The target was a CopG family transcriptional regulator from Chloroflexota.

Target sequence, possibly one domain of the protein: MRYARCIHNEGNEASLDVGSIYKVLRTTETEKASGMLRVVDNEGEDYLYPDDWFEPVPEREIASMLSEPLTIYVSQLVKTEIRDRANARGISMSAVVRTWIDERLDLPAQAGQAAS

Starting nanobody, numbered sequentially along the chain: DVQLVESGGGVVQPGGSLRLSCVASGYSVSALSLGWYRQAPGKEREKVAHIGRSGNTFYADSAKGRFTISRDESKNTVYLQMNSLRPEDTAAYYCRAFDWDEWEDYWGQGTLVTVSS

Predicted structure:
Amino acid sequence: MRYARCIHNEGNEASLDVGSIYKVLRTTETEKASGMLRVVDNEGEDYLYPDDWFEPVPEREIASMLSEPLTIYVSQLVKTEIRDRANARGISMSAVVRTWIDERLDLPAQAGQAAS
Amino acid sequence: DVQLVESGGGVVQPGGSLRLSCVASGYSVSALSLGWYRQAPGKEREKVAHIGRSGNTFYADSAKGRFTISRDESKNTVYLQMNSLRPEDTAAYYCRAFDWDEWEDYWGQGTLVTVSS
């Protein structure tokens, strides 16, 4: 898979955040010749954007980063279940959730994926 | 096979100027995203500037207003004009090229810049 960090979002601030990492899809030969990247943006849809708006990010680097927060609200029941599983394994609640997310998304193996 | 060769580094006094050059071979600079990075001893490599395929330029905060990136397609060369140099600009400067089409990354061997009082 190919990933790129947005470094410019002129006029597209709802669709792209500067500093955020996005998936880059394959492009047609015509699109390549025009200097465009097909990017899955904040709305989850793919559009063409100028490649000058991005810098490449190696897939290995992305898979090893624990740098981006994700904040969600869950029911009291769900939180209790996560806590119980974390306590039973002697790990953090975040580590339990990260394991499930990695399994669901089928992301590449990484050095930091061991239980911690 | 893409090769990048930097030149133009040297010793200069604070407030001085240098122009770095990076000559590419094996690929046209017009097809690449090109940039300059630097690494001071004991520090991580950091971006200084880059120029996209369409000619848009981007600069680190430490370089804005003092450094200018440009390219000359006829000479297959990318430049970094460095003005108002400071001792903290002392580093090895590296040329980088990235090919969006092939998803390939290329680096030069570096040129040393020393700014000393």
């Amino acid at each position: 898979m190919r990933y790129a960090r947005c470094i410019h979002n002129e006029g597209n601030e709802a669709s792209l955040d500067v500093g955020s990492i996005y998936k880059v899809l394959r492009t047609t030969e015509t699109e390549k010749a025009s200097g465009m990247l097909r990017v899955v943006d904040n709305e989850g849809e793919d559009y063409l954007y100028p490649d000058d708006w991005f810098e490449p990010v190696p897939e290995r680097e992305i898979a090893s980063m624990l740098s981006e927060p994700l904040t969600i609200y869950v029911s009291q029941l769900v939180k209790t279940e996560i806590r119980d599983r974390a306590n039973a394994r002697g790990i953090s609640m975040s580590a339990v959730v990260r394991t499930w997310i990695d399994e669901r998304l089928d992301l590449p193996a990484q050095a930091g994926q061991a239980a911690s | 096979d893409v090769q990048l060769v930097e030149s133009g580094g040297g010793v200069v006094q604070p407030g001085g100027s240098l122009r770095l050059s990076c000559v590419a071979s094996g690929y046209s600079v017009s097809a690449l995203s090109l940039g300059w990075y630097r690494q001071a001893p004991g520090k991580e490599r950091e971006k200084v500037a880059h120029i996209g395929r369409s000619g848009n330029t981007f600069y680190a905060d430490s370089a804005k207003g003092r450094f200018t990136i440009s390219r000359d397609e006829s000479k297959n060369t990318v430049y970094l004009q460095m003005n108002s140099l400071r001792p903290e600009d002392t580093a090895a400067y590296y040329c980088r090229a990235f090919d969006w089409d092939e998803w390939e990354d290329y680096w030069g061997q570096g040129t040393l810049v020393t700014v000393s009082s």

All structures and outcomes described here were computed from models of the binding interface, and none was measured.

The first step changed G to V at position 52 of the binder, in CDR2, where the glycine only grazed target D52. The variant scored below the starting design, which remained the running best. No reliable pose was obtained, so the cause was uncertain, although a branched side chain may not have fitted where glycine had none.

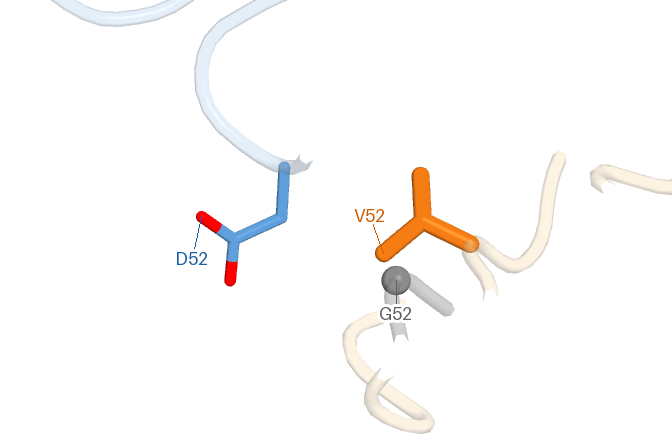
G to V at position 52 near target D52, with the old side chain in gray, the new one in orange and target residues in blue. Throughout, dashed lines are the polar contacts of just the one model drawn; the text counts only contacts that most of the models share.

The second step changed S to N at position 54 in CDR2, where the serine hydrogen-bonded to target D52. This mutation was predicted to be advantageous and was carried forward. N54 bonded to D52 through its backbone and also packed against it, suggesting that the larger polar residue fitted more closely around the aspartate.

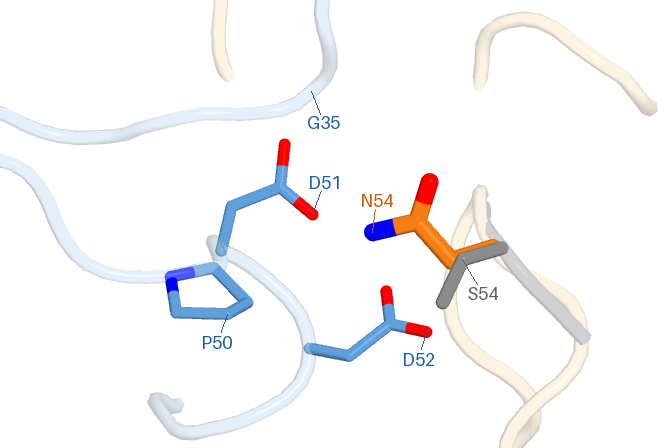
S to N at position 54, with target G35, P50, D51 and D52.

Next came F to Y at position 58 in CDR2, whose ring lay against target I7 and D52. The variant underperformed the running best in silico and was dropped. Y58 stayed on I7 and formed a hydrogen bond to the backbone of D52, but binder N56 no longer packed on D52. The new bond apparently did not compensate for the looser fit nearby.

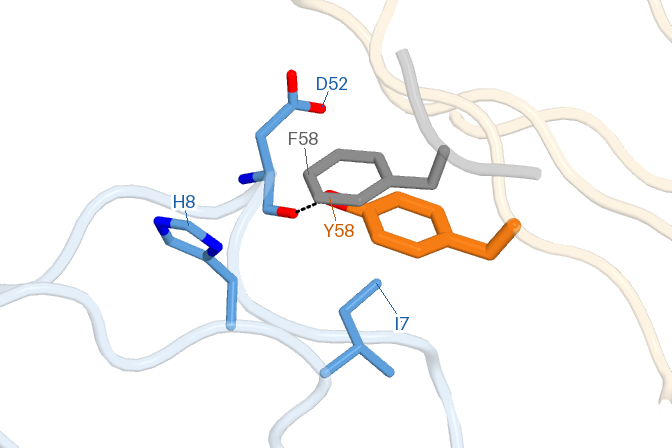
F to Y at position 58, with target I7, H8 and D52.

The fourth step changed D to E at position 101 in CDR3, where the aspartate rested against target K32. The mutation was expected to reduce affinity and was not kept. E101 left K32 and only brushed target R2 and A33. The charge was unchanged, so the longer side chain probably suited this arrangement of the loop less well.

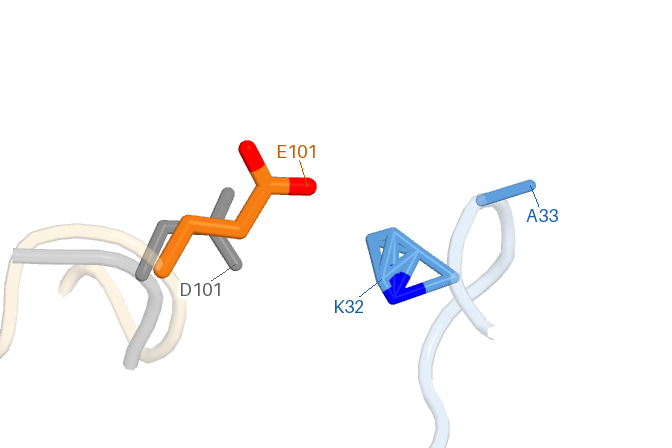
D to E at position 101, with target K32 and A33.

N to R at position 56 replaced a CDR2 residue that packed on target D52 and hydrogen-bonded to it, partly through its own backbone. By the model, this variant was less likely to bind, and it was discarded. R56 bonded to target H8 and packed on H8 and D52, but formed no salt bridge with the aspartate. Binder R53 and N54 also lost their backbone bonds to D52, and N54 its packing. The long arginine seemed to disrupt the loop's hold on that residue.

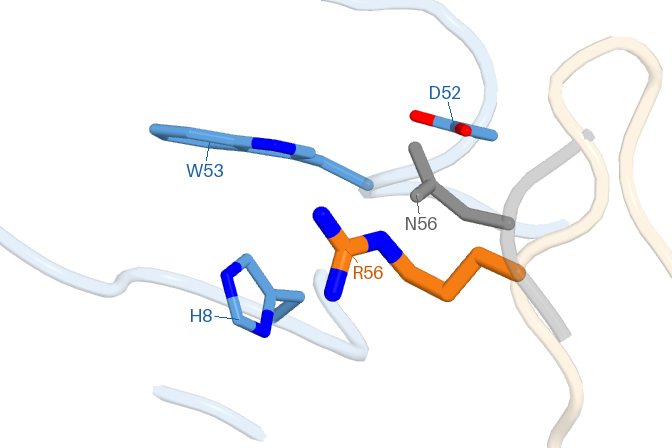
N to R at position 56, with target H8, D52 and W53.

The sixth step changed R to A at position 53 in CDR2. The arginine formed a salt bridge with target D51, and its backbone bonded to target D52. The variant scored far below the running best and was set aside. A53 hardly reached target G35 and D51, and binder N54 lost its backbone bond and packing with D52. The salt bridge may therefore have positioned the neighbouring part of CDR2 as well.

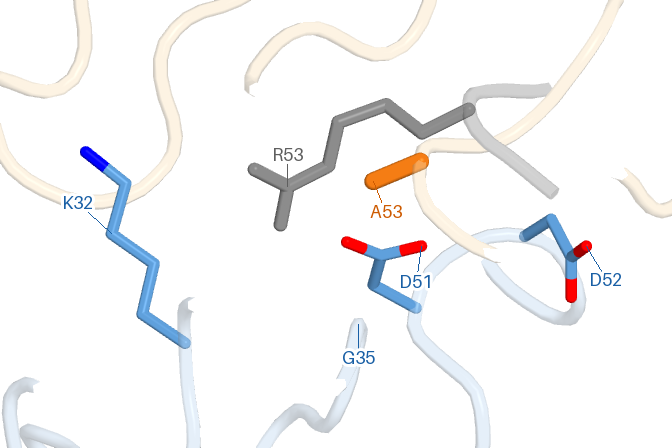
R to A at position 53, with target K32, G35, D51 and D52.

In CDR3, W to H at position 100 replaced a large ring that lay across target A4, L37, D51, F54, E55 and P56. The variant outperformed the running best in silico and took its place. H100 packed only on P56, and binder D101 left target K32. However, binder H50 gained packing on target I7, binder F98 gained packing on target E55, and binder R96 formed a salt bridge with target E61. The smaller ring may have let the rest of the nanobody settle more closely against the target.

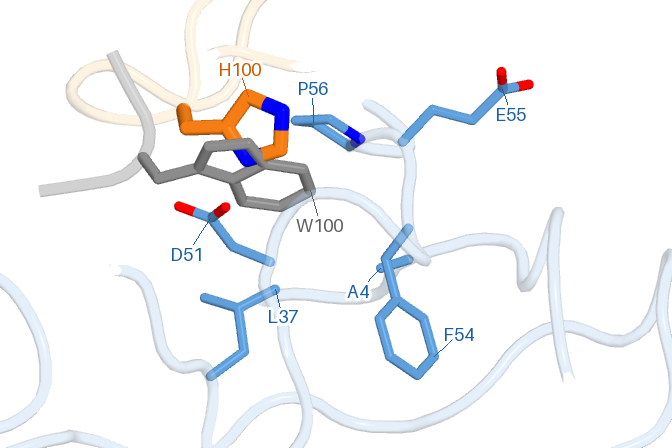
W to H at position 100, with target A4, L37, D51, F54, E55 and P56.

The eighth step changed S to T at position 28, a CDR1 site with no persistent contact with the target. The mutation was predicted to be tolerated, with essentially no change, and the running best stood. T28 likewise made no lasting contact, consistent with a position outside the interface.

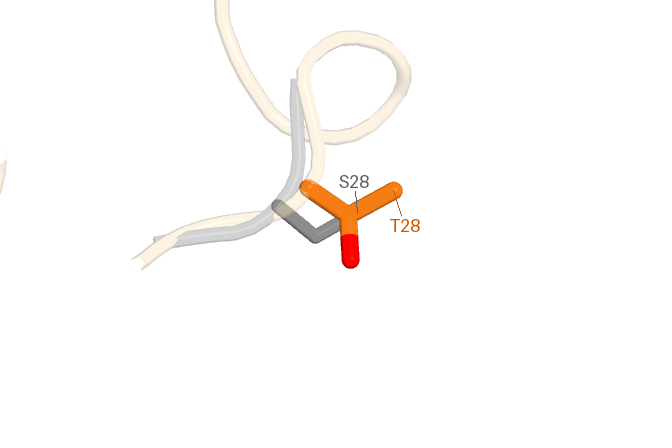
S to T at position 28, with no target residue near enough to be drawn.

F to Y at position 58 was then tested in the design carrying H100, where the phenylalanine packed on target I7, H8 and D52. It was predicted to be severely damaging and was rejected. Y58 retained I7 and H8 but not D52. Binder R53 and N54 lost their backbone bonds to D52, and N54 its packing. In both backgrounds, the added hydroxyl appeared to disturb the fit of CDR2 around this aspartate.

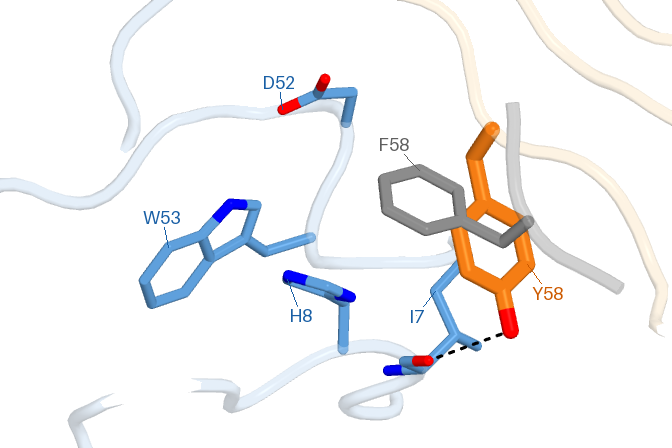
F to Y at position 58, with target I7, H8, D52 and W53.

The tenth step changed W to V at position 103 in CDR3. The tryptophan packed on target R2, Y3, V24, L37 and P56 and hydrogen-bonded to the backbone of Y3. By the model, the variant was much less likely to bind, and W103 was retained. The complex could not be placed with confidence, leaving the new contacts unknown. Valine was probably too small for this largely nonpolar patch, and its side chain could not donate a hydrogen bond.

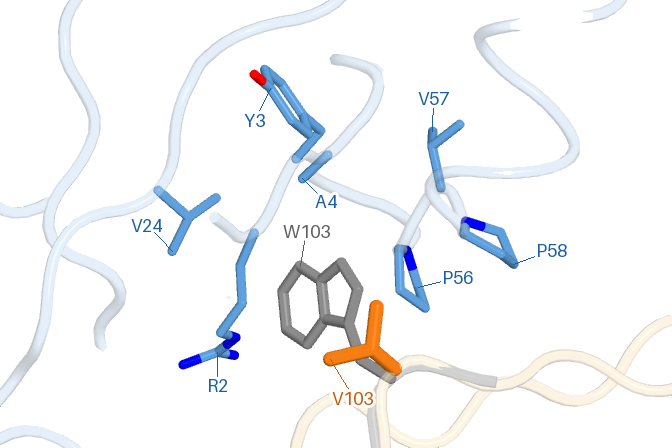
W to V at position 103, with target R2, Y3, A4, V24, P56, V57 and P58.

W to Y at position 103 put a different aromatic ring in place of the same tryptophan. This variant scored below the running best and was not adopted. Y103 packed on target R2 and P56 but lost Y3, V24 and L37, along with the hydrogen bond. Aromatic character alone thus seemed insufficient, and the site probably favored the breadth and ring NH of tryptophan.

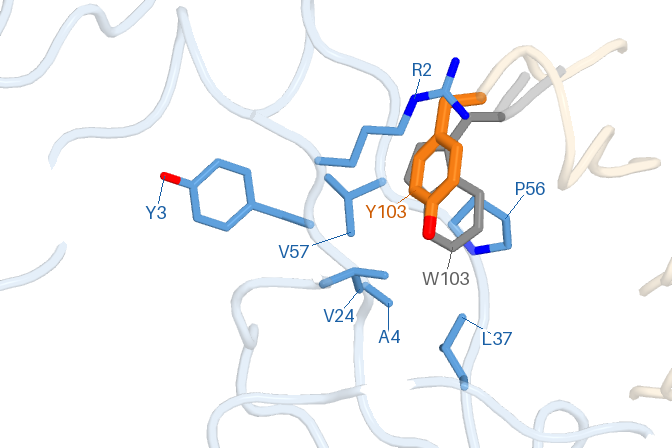
W to Y at position 103, with target R2, Y3, A4, V24, L37, P56 and V57.

The twelfth step changed D to P at position 101, whose backbone by then hydrogen-bonded to target R2. The mutation was expected to reduce affinity sharply and was discarded. The model gave no dependable pose. Proline restricts the backbone and lacks an amide hydrogen, so it may have distorted the stretch of CDR3 that met R2.

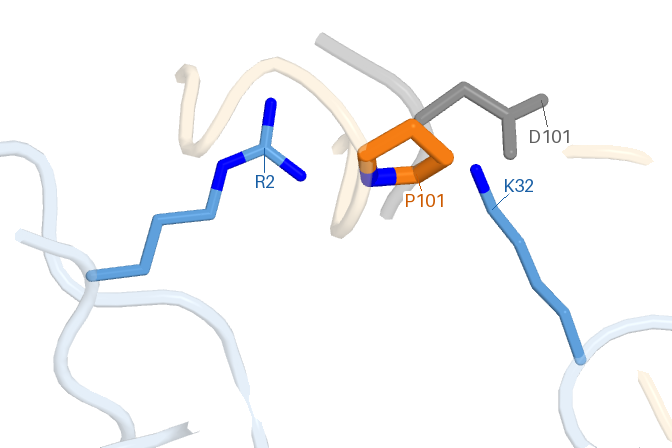
D to P at position 101, with the variant overlaid on the earlier design's pose beside target R2 and K32.

F to Q at position 58 exchanged the ring on target I7, H8 and D52 for a flexible polar side chain. The variant underperformed in silico, leaving the running best unchanged. Q58 packed on I7 and bonded to its backbone but lost H8 and D52. New salt bridges, from binder R96 to target E55 and from binder D101 to target K32, did not offset the change. Together with the tyrosine results, this suggested a preference for a wholly nonpolar ring.

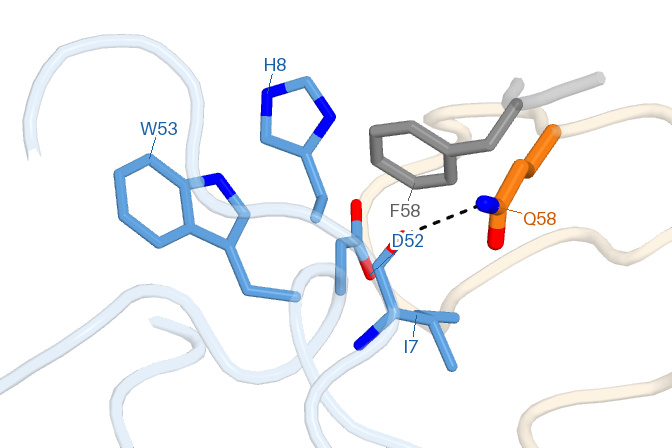
F to Q at position 58, with target I7, H8, D52 and W53.

The fourteenth step changed R to S at position 53, where the arginine still paired with target D51 and bonded to target D52 through its backbone. The variant fell far below the running best in silico and was dropped. S53 had no stable contact, and binder N54 again lost its backbone bond and packing with D52. Binder R96 moved from target E61 to E55 and the backbone of P56, while framework Y37 packed on target E55. As with alanine, a short side chain apparently could not anchor CDR2, and the binder seemed to shift.

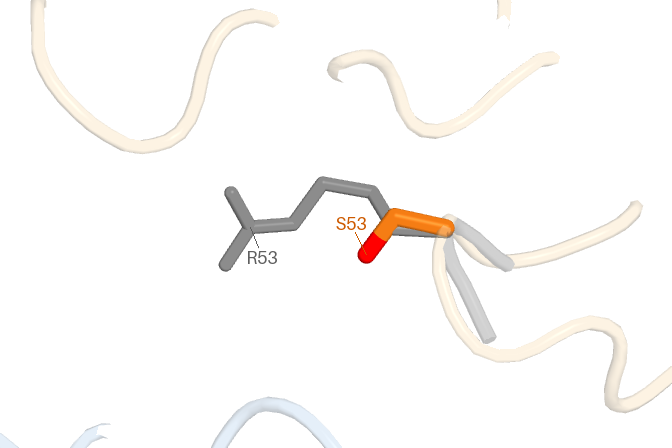
R to S at position 53, with the old binder overlaid on the new pose and no target residue near enough to be drawn.

F to Y at position 98 altered a CDR3 ring that packed on target E55 and P56. The variant scored about level with the running best and was not carried forward. Y98 kept that packing and added a hydrogen bond to E55. The bond may have been worth little more than the interactions with water that it replaced.

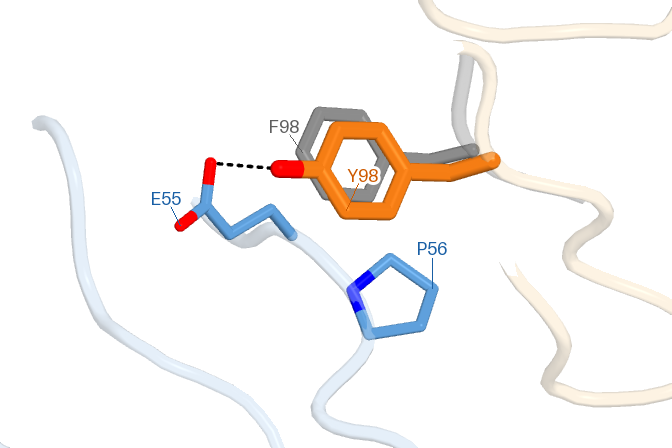
F to Y at position 98, with target E55 and P56.

The sixteenth step changed D to S at position 105 in CDR3. The aspartate packed on target P58 and formed a salt bridge with target R60, but also lay close to the like charge of target E61. The mutation was expected to enhance affinity, and the variant became the running best. S105 made only glancing contact with these residues, while binder H100 gained a hydrogen bond to target D51. Relief of the repulsion from E61, perhaps helped by that new bond, probably outweighed the lost salt bridge.

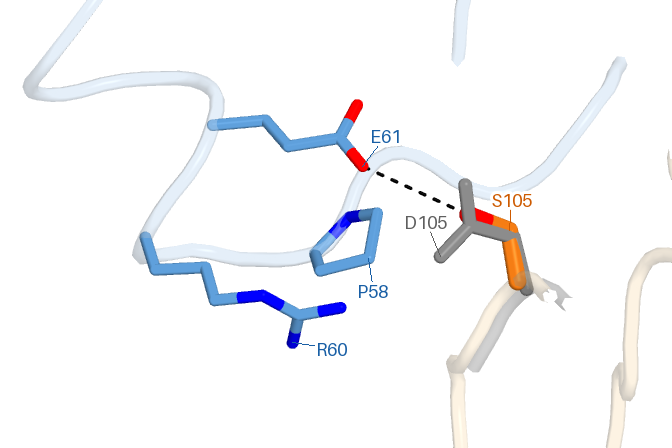
D to S at position 105, with target P58, R60 and E61.

D to E at position 101 was then revisited, with the aspartate's backbone bonded to target R2. This time the mutation was predicted to be neutral, and D101 was retained. E101 made the same backbone bond. Side-chain length probably mattered less here than in the fourth step, when the aspartate had been resting on target K32.

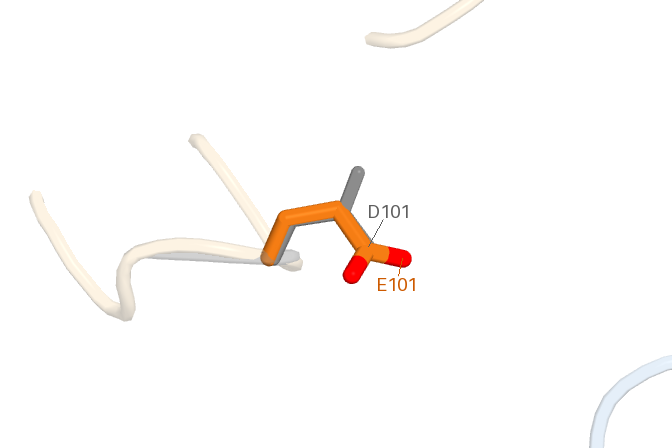
D to E at position 101, with no target residue near enough to be drawn.

The best design overall carried S to N at position 54, W to H at position 100 and D to S at position 105. It scored far above the starting nanobody, although its predicted interface was only moderately confident.

Final sequence: DVQLVESGGGVVQPGGSLRLSCVASGYSVSALSLGWYRQAPGKEREKVAHIGRNGNTFYADSAKGRFTISRDESKNTVYLQMNSLRPEDTAAYYCRAFDHDEWESYWGQGTLVTVSS

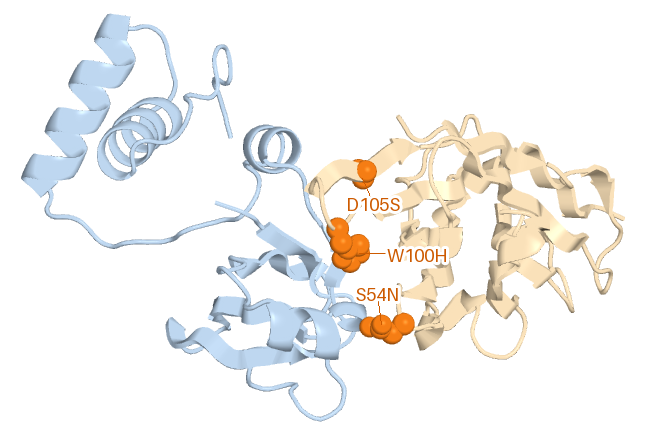
The whole final complex, with the target in pale blue, the binder in pale orange and the side chains that differ from the start as orange spheres.

Taken together, the predictions favored a binder anchored at two sites. At the helical target residues D51 and D52, they favored arginine at binder position 53 for the salt bridge and asparagines at 54 and 56 for close hydrogen bonding, with glycine at 52 and phenylalanine at 58 lying on target I7 and H8. At the patch formed by target R2, Y3, V24, L37 and P56, they favored tryptophan at binder position 103. Between these sites, histidine was preferred to tryptophan at binder position 100, and either phenylalanine or tyrosine suited 98. Further salt bridges in the final model, not tested by direct mutation, joined binder K47 to target E55, binder R96 to target E61 and binder E104 to target R60. The predictions argued against short side chains at binder position 53, valine at 52, arginine at 56, polar groups at 58, proline at 101, smaller residues at 103 and a negative charge at 105 beside target E61.